# A nanobody against a Steinernema USP8 dimerisation domain-containing protein

The nanobody covers a mostly helical surface of its target, a USP8 dimerisation domain-containing protein from Steinernema. Nonpolar and aromatic side chains lie there among lysines, glutamates and an arginine.

Target sequence: MNSDVLIVLNPKVRFEQLVAKSTVNVQLHPSMPLMRLIDALCLMKRLYEEYFEARNLEYAYMYGMRILSVSKAVVSRQDYCSSMTHIIENKILSKEFYAQMEQIRDAINHTYAKEAELLSKNMQERREQLLSATVSPESEHA

Starting nanobody: QVQLVESGGGLVQAEGSLRLSCLVSGDPFDNFWYGWYRQAPGKQREFVARIIGPTLKDYADSVRGRFTISKDNSKKTLYLQMGSLQPEDTAVYYCRLPLVGSYWGQGTQVTVSS

Every structure and binding effect described here comes from computation rather than experiment. Residues are numbered sequentially along each chain, not by an antibody scheme. Each variant is made from, and compared with, the best binder so far, called the working design.

## CDR3 and its neighbouring loops

Would dropping the variant with L56P, P98S, L99E and Y103L mean missing a better binder?

No, predicted binding declines sharply. In the working design, CDR3's L99 rests against target M65 and M101, and CDR2's L56 against target Y98. The variant cannot be placed reliably. Burying a charge at 99 is a plausible cause, though the other edits may contribute.

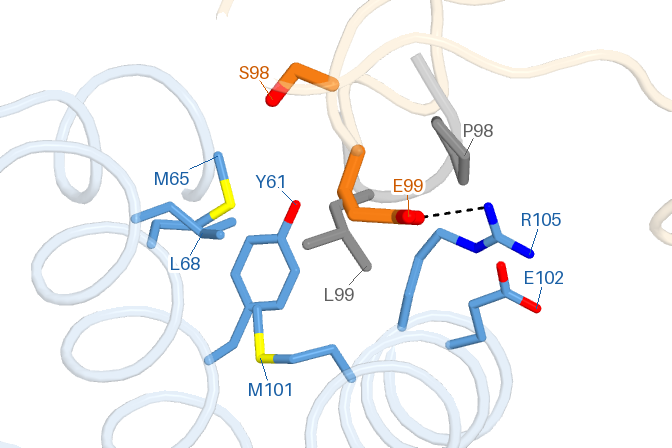
L99E and P98S near target Y61, M65, M101 and R105, with old side chains gray, new ones orange and target residues blue. Here and below, any dashes link polar atoms that lie close in one sampled model; the description keeps to bonds found in a majority of the models.

Is the effect of D30Y, D58E, L99F and Y103V on affinity positive, negative, or null?

Strongly negative, as modelled. Binder D30 and D58 only graze the target beforehand, while Y103 lies against target K12. Position 99 stays nonpolar, and without a dependable structure the contacts do not explain the loss.

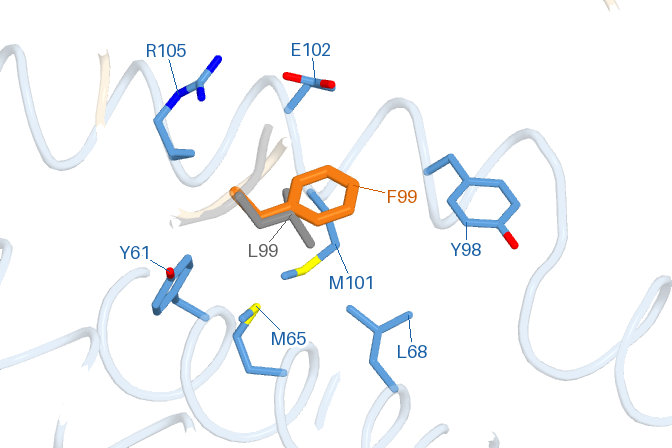
L99F among target Y61, M65, L68, Y98 and M101.

Up, down, or flat: where do D30E, W33F, L99F and G101P send binding?

Far up, in the prediction, and this variant becomes the working design. F99 keeps leucine's backbone hydrogen bond to target Y61 and its contacts with M65 and M101, while also reaching L68, Y98 and E102. The binder shifts, and CDR1's F33 meets target M65 and L68, whereas tryptophan lay against Y98, M101 and E102.

E30 gains a backbone hydrogen bond to target K72, and P101 trades glycine's backbone bond to target R105 for packing against F15, R105 and N109. Two phenyl rings sharing a nonpolar patch probably help, but no edit is isolated, and L99F also appears in the previous, losing variant.

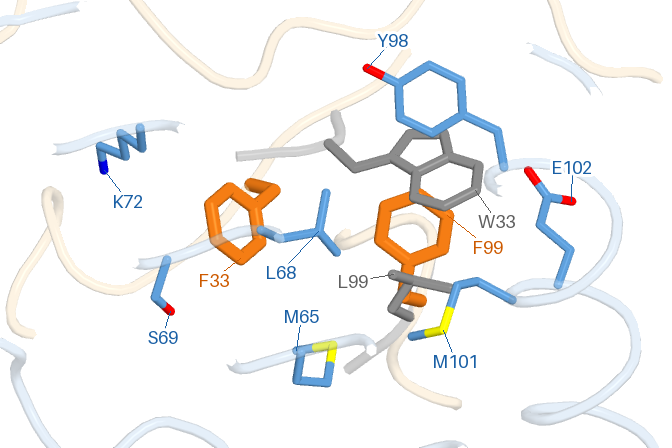
L99F and W33F beside target M65, L68, Y98 and M101.

## CDR1 and CDR2 around target K72, V75 and E102

Any binding penalty from E30L, N31Y, R50F and G53Y?

Yes, a heavy predicted penalty, with no trustworthy bound arrangement. Binder R50 forms a salt bridge with target E102, which phenylalanine cannot replace. Tyrosine at 53 might also crowd target K72, which glycine only brushes.

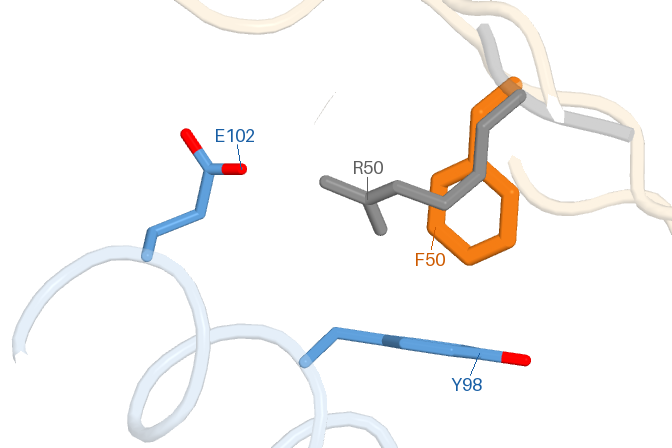
R50F next to target Y98 and E102.

Would leaving T55R off the panel mean missing a better binder?

Yes, it is predicted to bind better, and it joins the working design. T55 scarcely reaches target V75 and E89. Arginine hydrogen-bonds to the backbone of target V75 and leans on Y80, so its length and polar tip probably explain the gain, even though binder P98 loses its backbone bond to target R105.

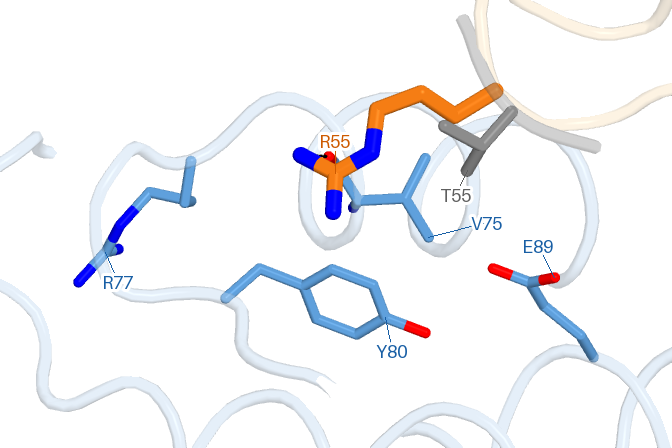
T55R with target V75, R77, Y80 and E89.

## CDR1 and CDR3 along the target helices

Do E30Q, G53Y, F99N and V100Y have a positive, negative, or null effect on affinity?

The computed effect is very negative, and the variant's placement is uncertain. Small, polar asparagine probably cannot fill the place of F99, while tyrosine may be too bulky where binder V100 meets target V19.

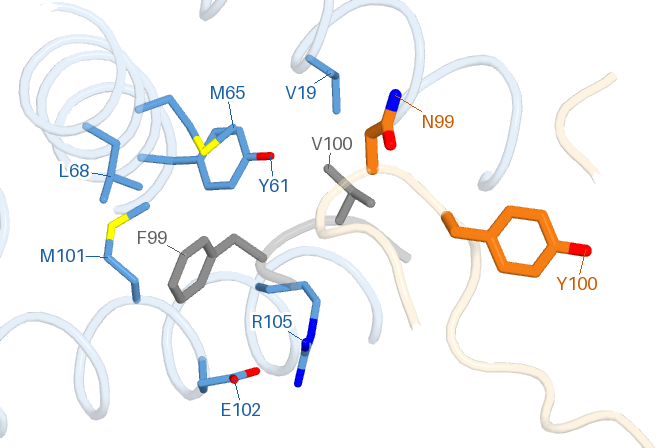
F99N and V100Y laid onto the earlier design's pose, near target V19, Y61, M65 and L68.

Does N31D move binding up or down, or leave it flat?

About flat, as predicted, so N31 stays. Both side chains merely skim target K72, apparently too loosely for the added negative charge to matter.

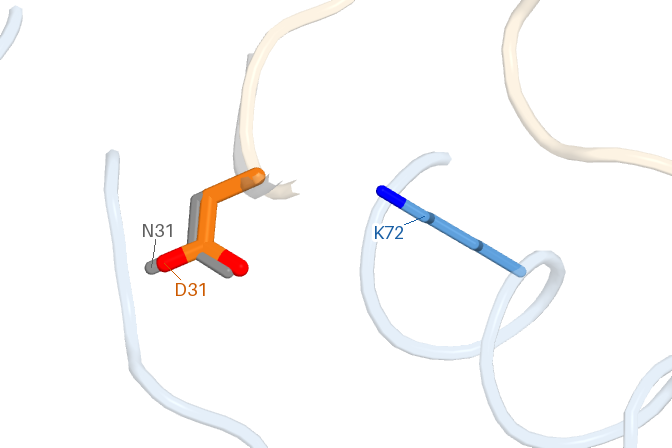
N31D beside target K72.

Does P101S carry a binding penalty?

Yes, modelled binding weakens, and P101 stays. Proline sits against target F15, whereas serine makes a backbone hydrogen bond to target R105. That bond seems not to repay the lost packing, or perhaps the rigidity that proline lends a loop.

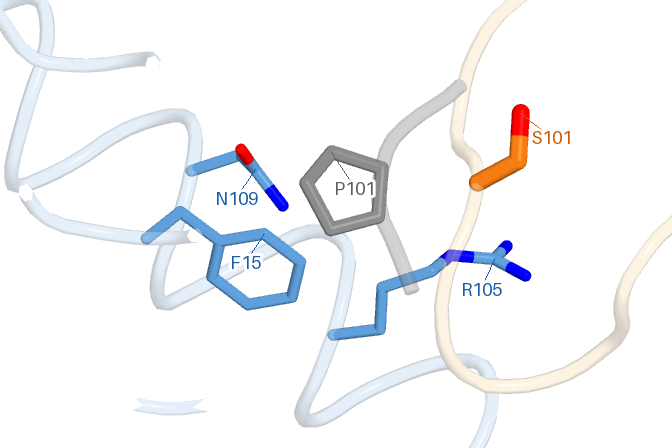
P101S with target F15, R105 and N109.

If the variant with E30Q, G53D, F99I and V100E is set aside, is a better binder lost?

No, expected binding falls steeply. The binder shifts, I99 only grazes target F15 in place of phenylalanine's broad contacts, and position 30 loses its bond to target K72. E100 forms a salt bridge with target K12 but also approaches the like-charged E16. Lost central packing is the likeliest cost.

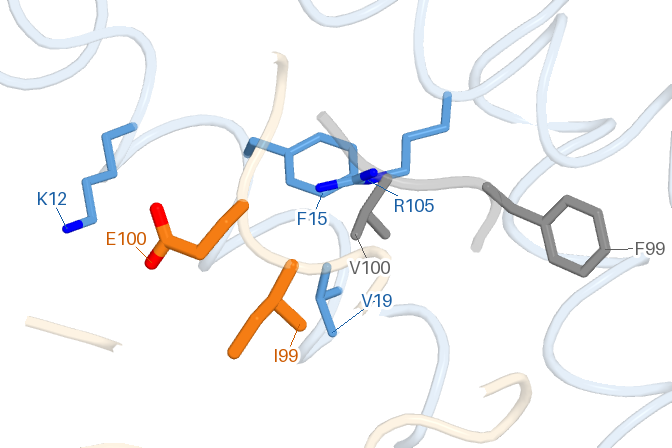
F99I and V100E near target K12, F15 and V19, with the old binder laid onto the new pose.

Is F33V positive, negative, or null for affinity?

Negative, by a wide predicted margin. F33 lies against target M65 and L68, but valine hardly reaches L68, and binder F99 also loses contact with target M65. This single edit suggests that the ring at 33 both covers the patch and supports the packing of F99.

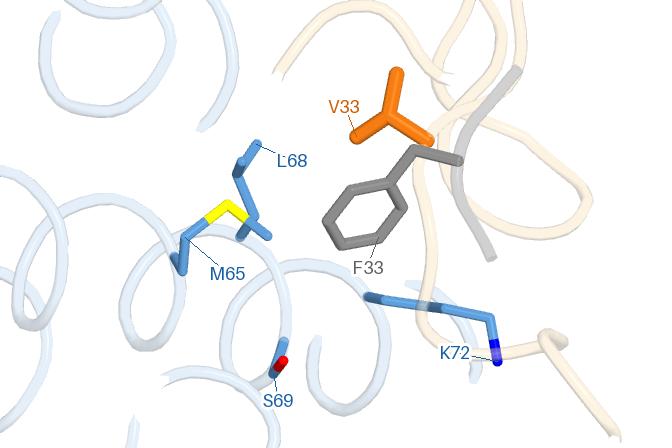
F33V facing target M65, L68, S69 and K72.

## CDR2 and CDR3 across the interface

Up, down, or flat: how do I52V, R55Q, R96L and V100A affect binding?

Far down, by computation. V52 keeps target L68 but loses Y98, and Q55 gives up arginine's hold on target V75 and Y80. A100 still meets target V19. Removing binder R96 from beside the like-charged target R105 apparently cannot offset the thinner CDR2 contacts.

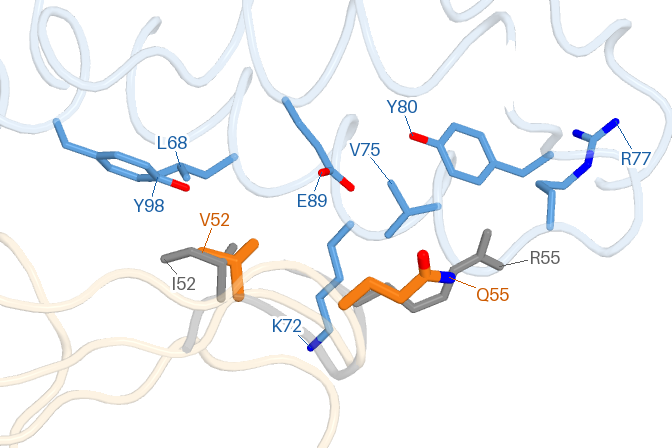
I52V and R55Q with target L68, V75, Y80 and Y98.

Is there a binding penalty for F32N, L56M, R96K and F99H?

Yes, a large one is predicted, and no reliable complex emerges. Histidine is smaller and more polar than F99, and methionine may not reproduce the fit of binder L56 against target S71, V75, E89 and L93.

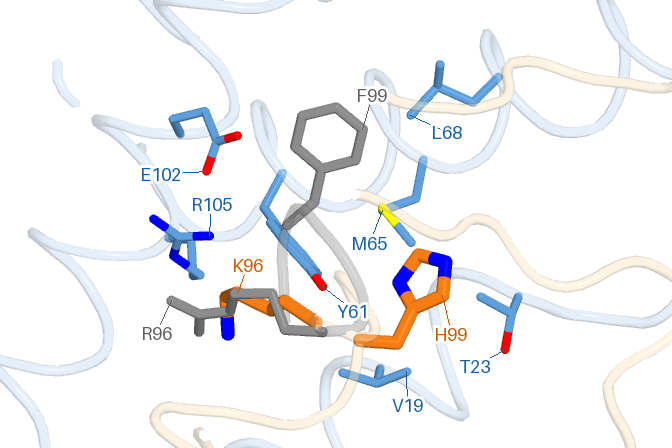
F99H and R96K laid onto the earlier design's pose, near target Y61, M65, L68 and R105.

Would passing over the variant with F33Y, I52L, L56A and F99Y cost a better binder?

No, it is expected to bind far worse. The edits look mostly conservative, yet the variant has no dependable placement. The tyrosines may push hydroxyl groups into the nonpolar patch at target M65 and L68, while alanine removes most of the side chain at binder position 56.

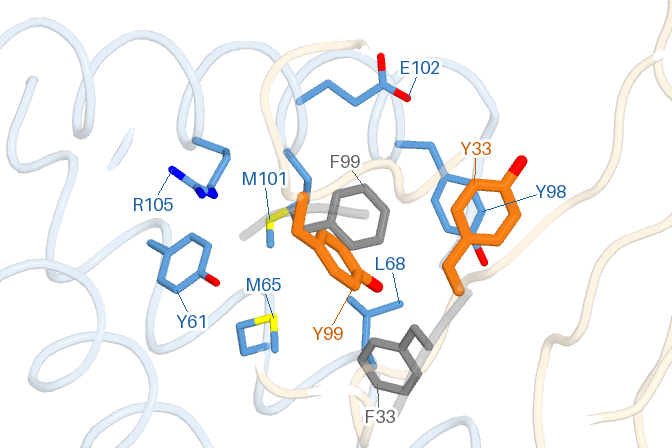
F99Y and F33Y among target Y61, M65, L68 and Y98.

Taken together, are G53A, L56G, D58W and F99L positive, negative, or null for affinity?

Strongly negative in the model. L99 loses target L68 and Y98, and G56 retains only a glancing contact with target V75. W58 meets target E89 and L93 but forfeits aspartate's salt bridge to K95. As the binder shifts, its Y37 and R50 also lose their bonds to target E102, so the damage is probably shared.

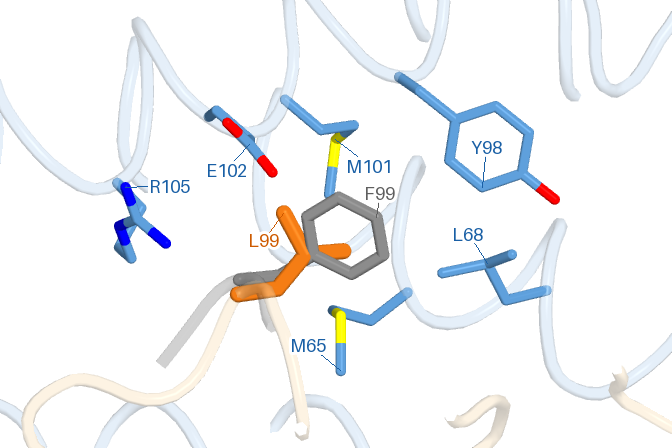
F99L beside target M65, L68, Y98, M101 and E102.

Does binding go up, go down, or stay flat with G53S, P98E, V100T and S102D?

Predicted binding goes up, and all four edits enter the working design. S53 rests against target K72, which glycine only brushed, and T100 keeps valine's contact with target V19. D102 just reaches target N109, and binder Y103 gains a hydrogen bond to target E16.

Against this, E98 sits near the like-charged target E102, binder Y37 loses its contacts with that residue, and binder D61 loses a salt bridge to target K95. These mixed changes do not clearly explain the gain.

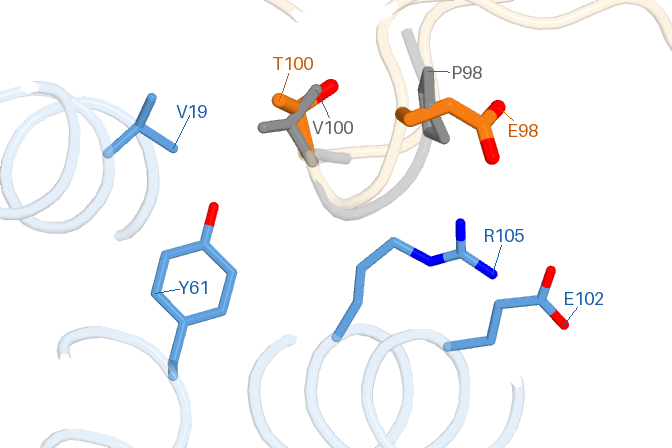
V100T and P98E near target V19, Y61, E102 and R105.

## The whole interface

The best design carries D30E, W33F, G53S, T55R, P98E, L99F, V100T, G101P and S102D. It is predicted to bind far better than the starting nanobody, with a confidently modelled interface.

Final sequence: QVQLVESGGGLVQAEGSLRLSCLVSGDPFENFFYGWYRQAPGKQREFVARIISPRLKDYADSVRGRFTISKDNSKKTLYLQMGSLQPEDTAVYYCRLEFTPDYWGQGTQVTVSS

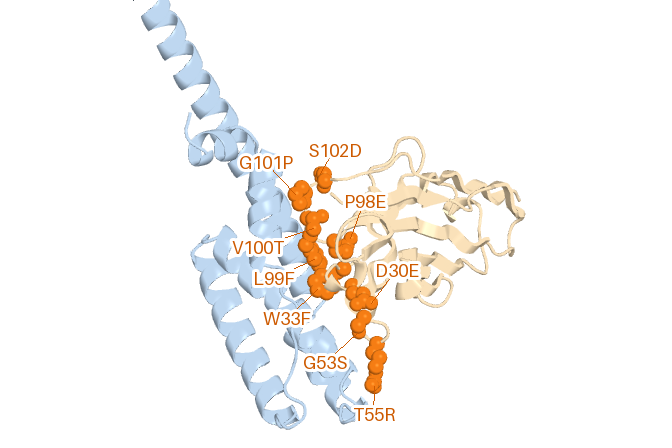
The final complex, with the target pale blue, the binder pale orange and side chains that differ from the start as orange spheres.

The predictions favor phenylalanines at binder positions 33 and 99, covering target M65 and L68. The evidence is direct for 33, whereas 99 changes only alongside other edits. Single edits also support a long, hydrogen-bonding arginine at 55, reaching target V75 and Y80, and proline at 101, against target F15.

Less directly, they favor keeping the binder's aliphatic I52 and L56, a compact side chain at 100, and R50 and D58 as salt-bridge partners for target E102 and K95. They argue against shrinking the central rings, placing polar or charged groups at 99, and trimming the CDR2 side chains that lie against the target.